Designing a minibinder against a DUF3558 protein from Actinomycetospora

The target was a DUF3558 domain-containing protein from Actinomycetospora, possibly a single domain of it, and the binder was a 92-residue minibinder.

Target sequence: MSLRPAAPALLLAIVLTSCSAQDSQVPAPRPMNERHGAPPISSPRDVTGFTTDPCNALLTEAQLGALGFDDVGRTSAVESTGEPSCEWGGRNSRQALDVVVVSRRDVLVDTYRVRLFAVFEPVEIGGLPAVREQSYMGSISCTITVGTADGQGLVTNYSELDGGQADDPCGRGQRAAEQMVANLPPLQK

Starting binder: MSFKVVSYRMREGMPADMPEVFVQPDDSDKRLQVMAYAMNDEDEEIQELKGAVLVDGEWYLITFEIDADDYDELDEISDMELKIVEVKLVED

The predicted pose of the binder on its target:
Amino acid sequence: MSLRPAAPALLLAIVLTSCSAQDSQVPAPRPMNERHGAPPISSPRDVTGFTTDPCNALLTEAQLGALGFDDVGRTSAVESTGEPSCEWGGRNSRQALDVVVVSRRDVLVDTYRVRLFAVFEPVEIGGLPAVREQSYMGSISCTITVGTADGQGLVTNYSELDGGQADDPCGRGQRAAEQMVANLPPLQK
Amino acid sequence: MSFKVVSYRMREGMPADMPEVFVQPDDSDKRLQVMAYAMNDEDEEIQELKGAVLVDGEWYLITFEIDADDYDELDEISDMELKIVEVKLVED
Repeated sequence: MSLRPAAPALLLAIVLTSCSAQDSQVPAPRPMNERHGAPPISSPRDVTGFTTDPCNALLTEAQLGALGFDDVGRTSAVESTGEPSCEWGGRNSRQALDVVVVSRRDVLVDTYRVRLFAVFEPVEIGGLPAVREQSYMGSISCTITVGTADGQGLVTNYSELDGGQADDPCGRGQRAAEQMVANLPPLQK
Repeated sequence: MSFKVVSYRMREGMPADMPEVFVQPDDSDKRLQVMAYAMNDEDEEIQELKGAVLVDGEWYLITFEIDADDYDELDEISDMELKIVEVKLVED
């Protein structure tokens, strides 16, 4: 009915968050490699303080401005998991950025296990293991999953909404993820 | 495992290549949300999408297809236009 102007309701992390872990074994188990190639996290950072208001805590107004965003963001949650999220970018913006704060599953390990996207590029962000992913080479979107601690991470997506650009969505997404990681405190056990 | 599409929608304000798809396993009445992603660019006559879903501890990759002209008109569609063409169990 309505062809209307709502901001994105759900984030890319939904496919990875429908169930964070199952402990039941099935006919084709892989118990020998619990991390599926995901690197260990040697300098963990804590996302649990960012679950209440990710729009006001993960990026400051100055950081958002440097990234090209002039809005305060919209707080939301992943429909299937309740994981808190923020979405930046407006109706007239050329770009969108969103982030999901993952505090109850090892999202980096899930990303390594599933390998959903055709482009899968391991990188390091702020000393943390991460993966840049695109559904195909040249996509206008880039998803970056950062393993911040055991059972924690951030999932970002950066997109160019006006399409057709030879720009660098993964590079832009990575600059955003670097700023978010810089705002995370070290994990205190 | 087999699934059917029960609904899907386009998300406004995001790239058209990332629709929300809801599937149901044939042996269950559970509706499962799949974020599907376009696996080819807009030049193809058939749009191919892929997503992943976790069921009973196993990840399944689901491949969908739709005619690109039908895809471009989507705001709300029936399950008959987005077809599941492959389901693969994810190996360790």

The site included the target's helical Arg113 and Val114, loop residues such as Glu79, Leu116, Phe117 and Tyr136, and strand residues such as Glu87 and Ser141. Every structure and binding effect described here was computed, not measured. Each round altered the working design, the best so far, and was compared with it.

Round 1. G13S+Q33R+Y37E+D92A was predicted to bind far worse and gave no reliable pose. The binder's strand residue Tyr37 had rested against target Leu116 and Phe117, a nonpolar patch ill suited to glutamate. Binder Gln33 had touched target Ile14, and Asp92 had formed a salt bridge with target Arg113. Any of these substitutions could have contributed.

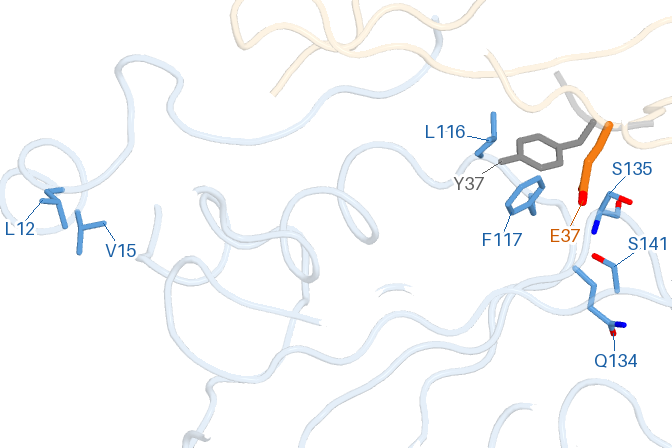
Y37E near target Leu116 and Phe117, with the old side chain gray, the new one orange and target residues blue. Dashes in these pictures mark polar contacts in a single prediction; a bond that most other predictions lack is treated as absent in the text.

Round 2. D41W+L54M+W59E was also predicted to bind far worse, with no dependable pose. The binder's Trp59, on a strand, had covered target Val15, Leu16, Arg113 and Val114. Exchanging its broad ring for a carboxylate probably removed useful packing, although the other substitutions were not tested apart.

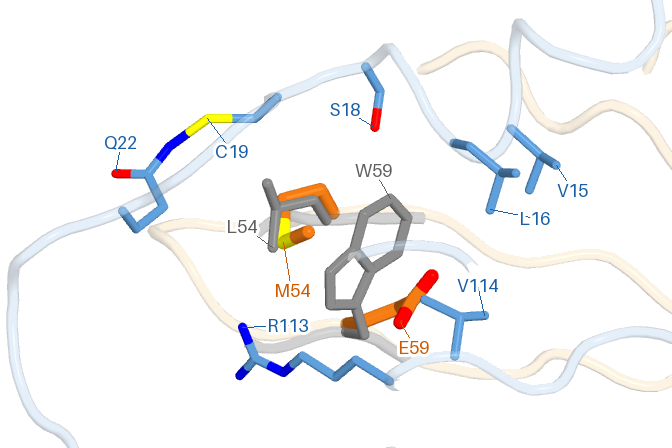
W59E and L54M, laid onto the earlier pose, near target Val15, Leu16, Ser18, Arg113 and Val114.

Round 3. With D56L+D92A, predicted binding was far worse and the pose uncertain. Binder Asp56, in a loop, had made no lasting target contact. Alanine at the binder's C-terminus could not reproduce Asp92's side-chain salt bridge to target Arg113, a plausible but unisolated cause.

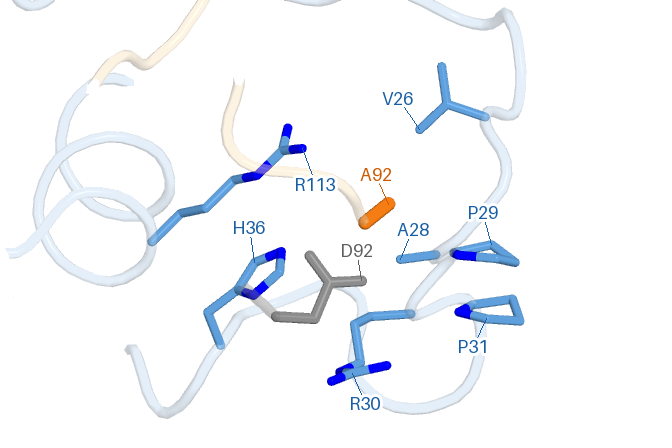
D92A, laid onto the earlier pose, near target His36 and Arg113.

Round 4. E20A+A52G+L54Y+L61I was predicted to bind worse. In a shifted pose, binder Ala20 relieved a like-charge pairing with target Glu79, and Ile61 packed against target Val114 and Leu116. However, binder Gly52 only grazed target Leu116, and Tyr54 lacked Leu54's backbone hydrogen bond to target Ser18. Glycine may also have weakened its strand.

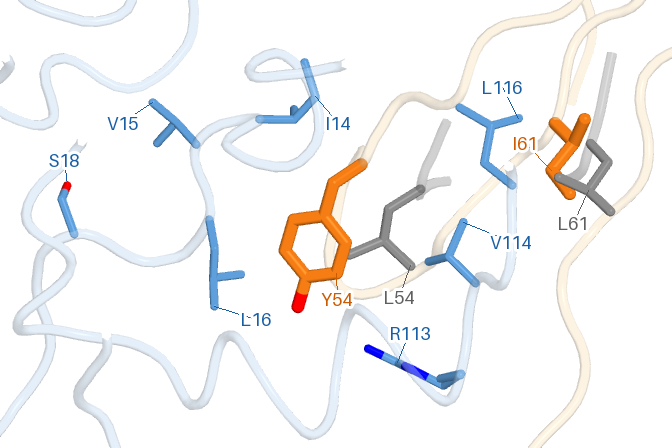
L54Y and L61I near target Ile14, Ser18, Val114 and Leu116.

Round 5. Q33Y+A38Y+L54I+G57D left predicted binding about the same and was not kept. The pose moved, bringing binder Tyr33 against target Glu79 and binder Met39 against target Leu116. Binder positions 54 and 57 lost their backbone hydrogen bonds to target Ser18 and Arg113, so gains and losses may have cancelled.

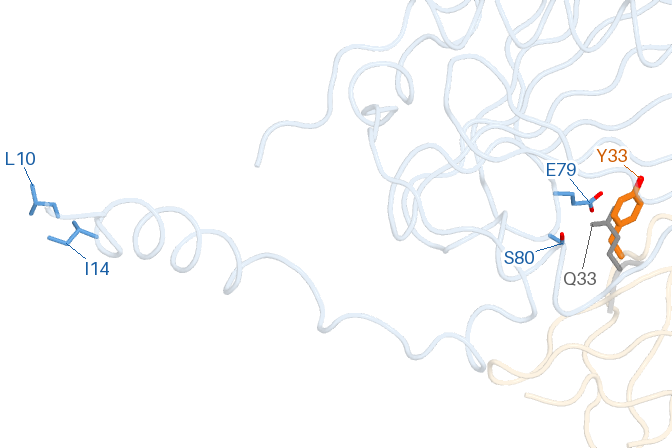
Q33Y near target Ile14, Glu79 and Ser80.

Round 6. D41L+W59F+E91D+D92W was predicted to bind about as well, and the working design stayed unchanged. In a shifted pose, binder Phe59 lay against target Asp110, Arg113 and Val114, suggesting that a smaller aromatic ring could serve. Binder Trp92 traded the salt bridge for packing on target Arg30, Pro31 and Arg113, while binder Glu12 paired with target Arg91.

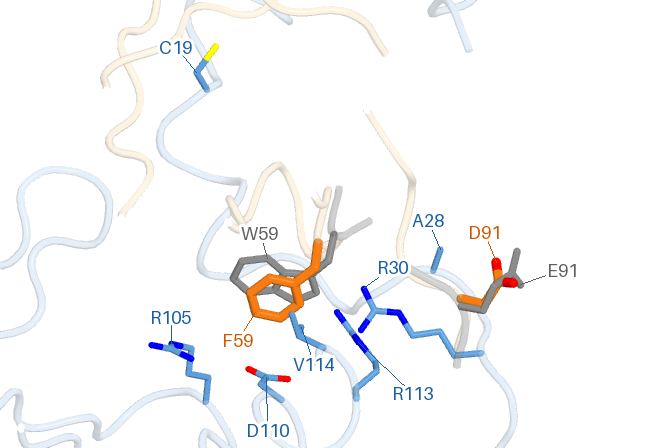
W59F and E91D near target Arg30, Asp110, Arg113 and Val114.

Round 7. R31K+Q33T was predicted to bind better and became the working design. Binder position 31 had no stable target contact before or after. Thr33, small and well suited to a strand, lay against target Glu79 and Ser80, whereas Gln33 had touched target Ile14. As the pose shifted, binder Met39 reached target Leu116 and binder Glu58 formed a salt bridge with target Arg113. The gain may have come from this reseating.

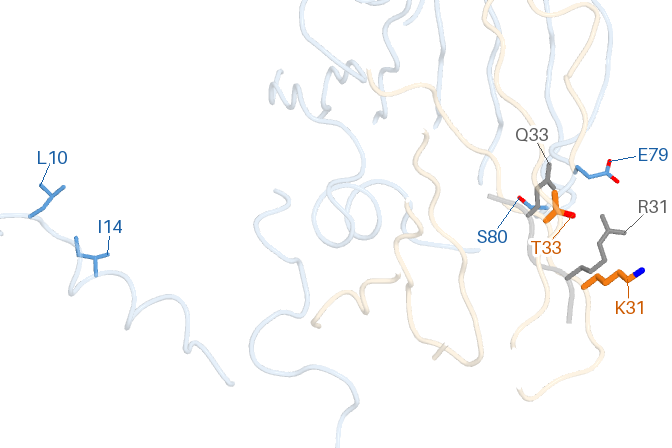
Q33T and R31K near target Ile14, Glu79 and Ser80.

Round 8. For E20H+N40L, the prediction was worse binding. Binder His20 removed the like-charge pairing with target Glu79, but also the packing there. Leu40, in a binder loop, pressed on target Tyr136, which Asn40 had only brushed. Yet the pose moved, and neighbouring binder residues Ala38, Met39 and Asp41 lost their contacts with target Ser135, Leu116 and Tyr136, respectively.

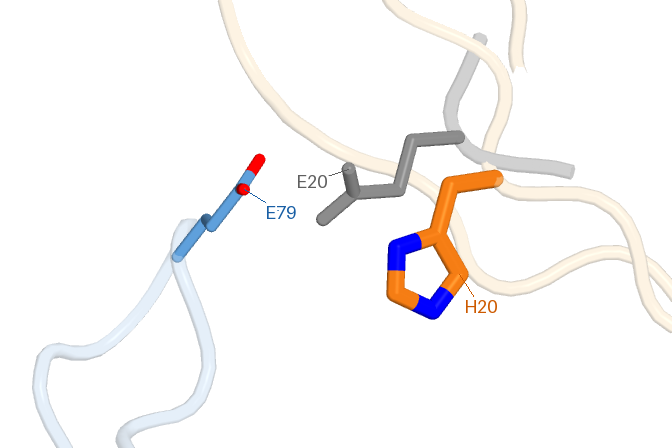
E20H near target Glu79.

Round 9. M10K+N40Y+D92Q was predicted to bind worse. Binder Tyr40 packed on target Tyr136, but again the pose moved and binder Ala38 and Met39 lost their hold on target Ser135 and Leu116. A larger residue at 40 may have displaced the loop. Binder Gln92 also lacked the backbone hydrogen bond that Asp92 had been making to target Asn33.

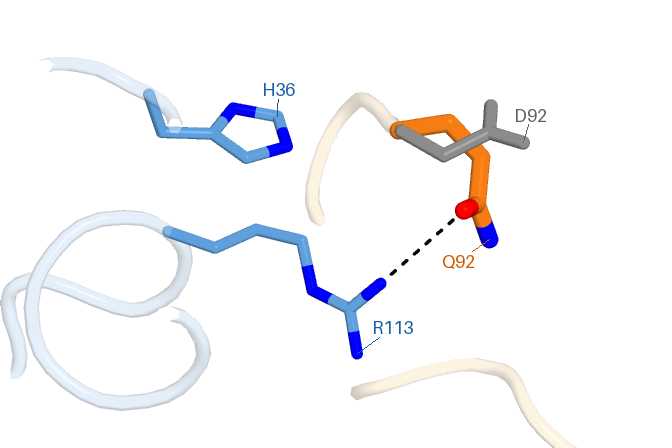
D92Q, with the old binder laid onto the new pose, near target His36 and Arg113.

Round 10. R9H+K50Y+A52I+E58M was predicted to bind far worse, and no trustworthy pose emerged. These strand substitutions removed two salt-bridge partners, binder Arg9 for target Glu79 and binder Glu58 for target Arg113. Binder Tyr50 and Ile52 also added bulk beside target Leu116, where there may have been little room.

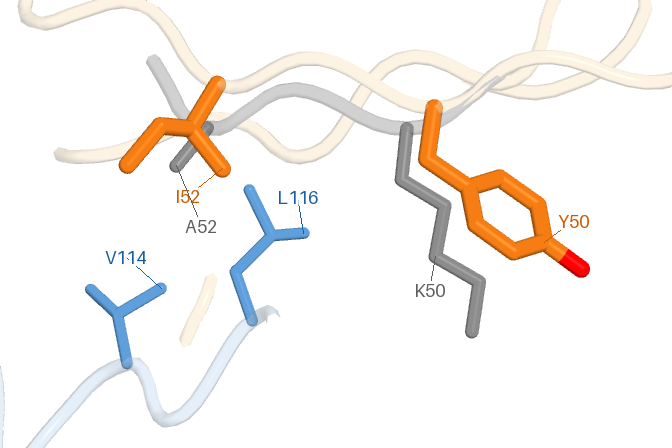
A52I and K50Y near target Val114 and Leu116.

Round 11. M18Q+E20L+E91P+D92N was predicted to bind better, and all four substitutions were carried forward. In a new pose, binder Gln18 hydrogen-bonded to target Asn157, which Met18 had not reached, and Leu20 removed the negative charge beside target Glu79. Target Arg113 made backbone hydrogen bonds with binder Val90 and Pro91 and a further hydrogen bond with Asn92. Binder Asp17 also bonded to target Ser141. Proline may have steadied the tail, but its effect was not isolated.

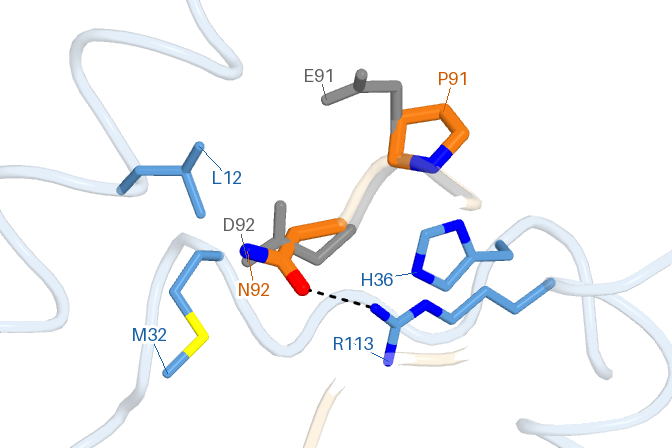
D92N and E91P, with the old binder laid onto the new pose, near target His36 and Arg113.

Round 12. P19A+L32I+N92D improved predicted binding and became the working design. Restoring the binder's Asp92 turned the hydrogen bond with target Arg113 into a salt bridge, a likely contributor. Binder Ala19 made no steady contact and Ile32 only skimmed target Ser80, though both may have favored their strands. Binder Asp17 gained a hydrogen bond to target Ser139, while Arg9 lost its salt bridge to target Glu79.

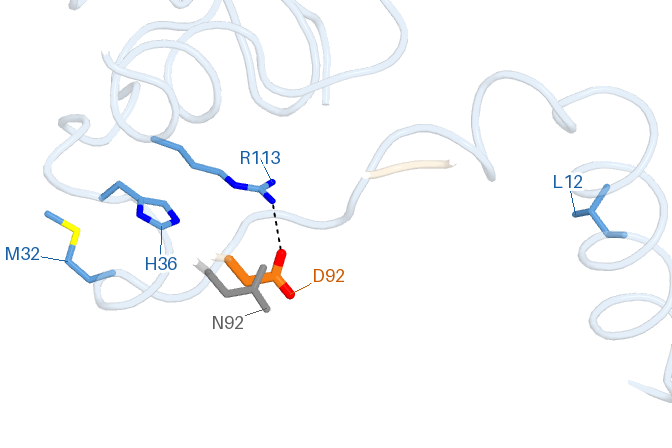
N92D near target His36 and Arg113.

Round 13. N40L+L54E was predicted to bind far worse. As in round 8, binder Leu40 gained packing on target Tyr136 while Asp41 lost it. Binder Asp17 also parted from target Ile140 and Ser141. Neither Leu54 nor Glu54 held a steady target contact, so any effect from that position was probably indirect.

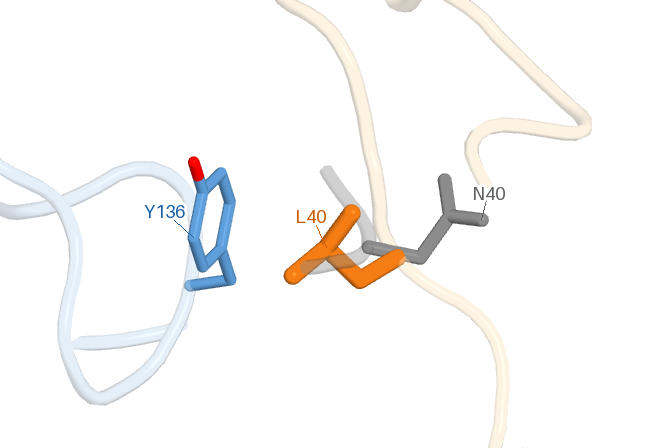
N40L near target Tyr136.

Round 14. With L54E+D67P, the binder was predicted to bind worse. Neither position made a lasting target contact, so direct interactions did not explain the result. A charge at 54 or a proline within a strand may have disturbed the fold. The pose shifted, and despite some new contacts, binder Asp17 and Thr33 lost hydrogen bonds to target Ser139 and Glu79.

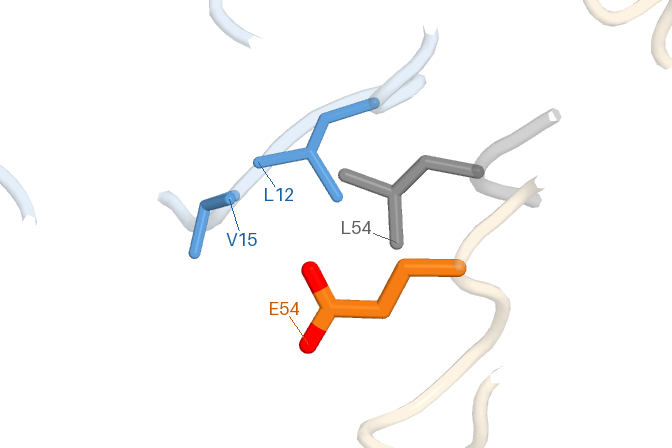
L54E near target Leu12 and Val15.

Round 15. R11Q+Q18E+M39L+D92E was predicted to bind far worse. Binder Gln11 lost Arg11's salt bridge to target Glu87, Glu18 made no steady contact, and branched Leu39 failed to reproduce Met39's packing on target Leu116. Binder Glu92 kept the charge of Asp92 but only grazed target Arg113 in the shifted pose, suggesting that side-chain length mattered too.

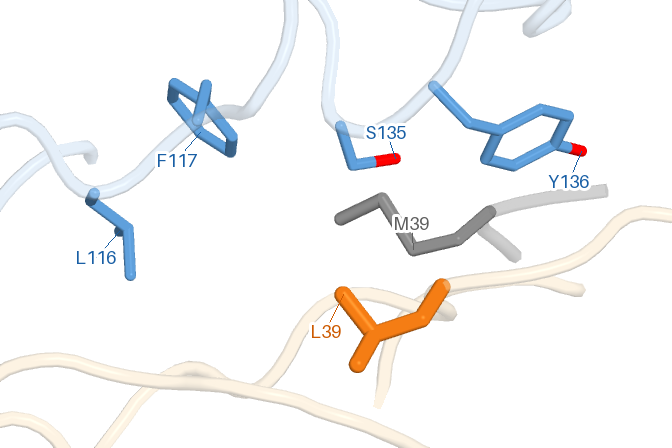
M39L near target Leu116, Phe117, Ser135 and Tyr136.

The best design overall came from round 12 and carried M18Q+P19A+E20L+R31K+L32I+Q33T+E91P. It was predicted to bind far better than the starting binder, with a confidently modelled interface.

Final binder: MSFKVVSYRMREGMPADQALVFVQPDDSDKKITVMAYAMNDEDEEIQELKGAVLVDGEWYLITFEIDADDYDELDEISDMELKIVEVKLVPD

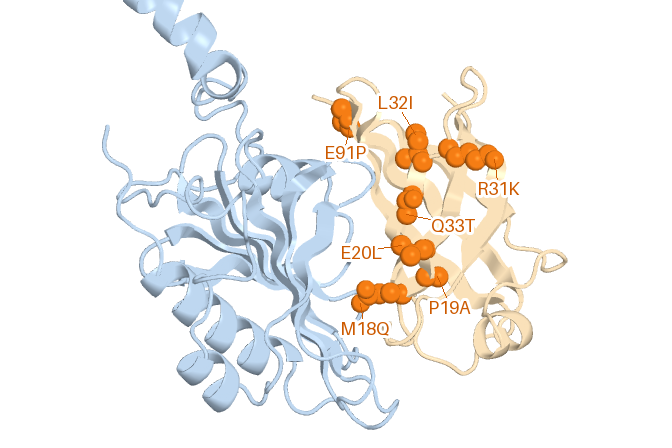
The whole final complex, with the target pale blue, the binder pale orange and side chains that differ from the start as orange spheres.

The predictions favored nonpolar packing over the target's Val114, Leu116 and Phe117, supplied by binder Tyr37, Met39, Leu61 and an aromatic residue at 59. Target Arg113 was best met by the binder's Val90, Pro91 and Asp92, combining backbone hydrogen bonds with a short acidic side chain. Around this core, the favored design paired binder Arg11 with target Glu87, Asp17 with target Ser139 and Ser141, and a small, polar Thr33 with target Glu79.

The predictions disfavored variants with glutamate at binder positions 37, 54 or 59, a larger hydrophobic residue at 40, glycine or isoleucine at 52, or alanine, glutamine or glutamate at 92. Because substitutions always came in groups, these preferences remained inferences. On the whole, the models favored keeping the existing network intact over adding one contact at the expense of its neighbours.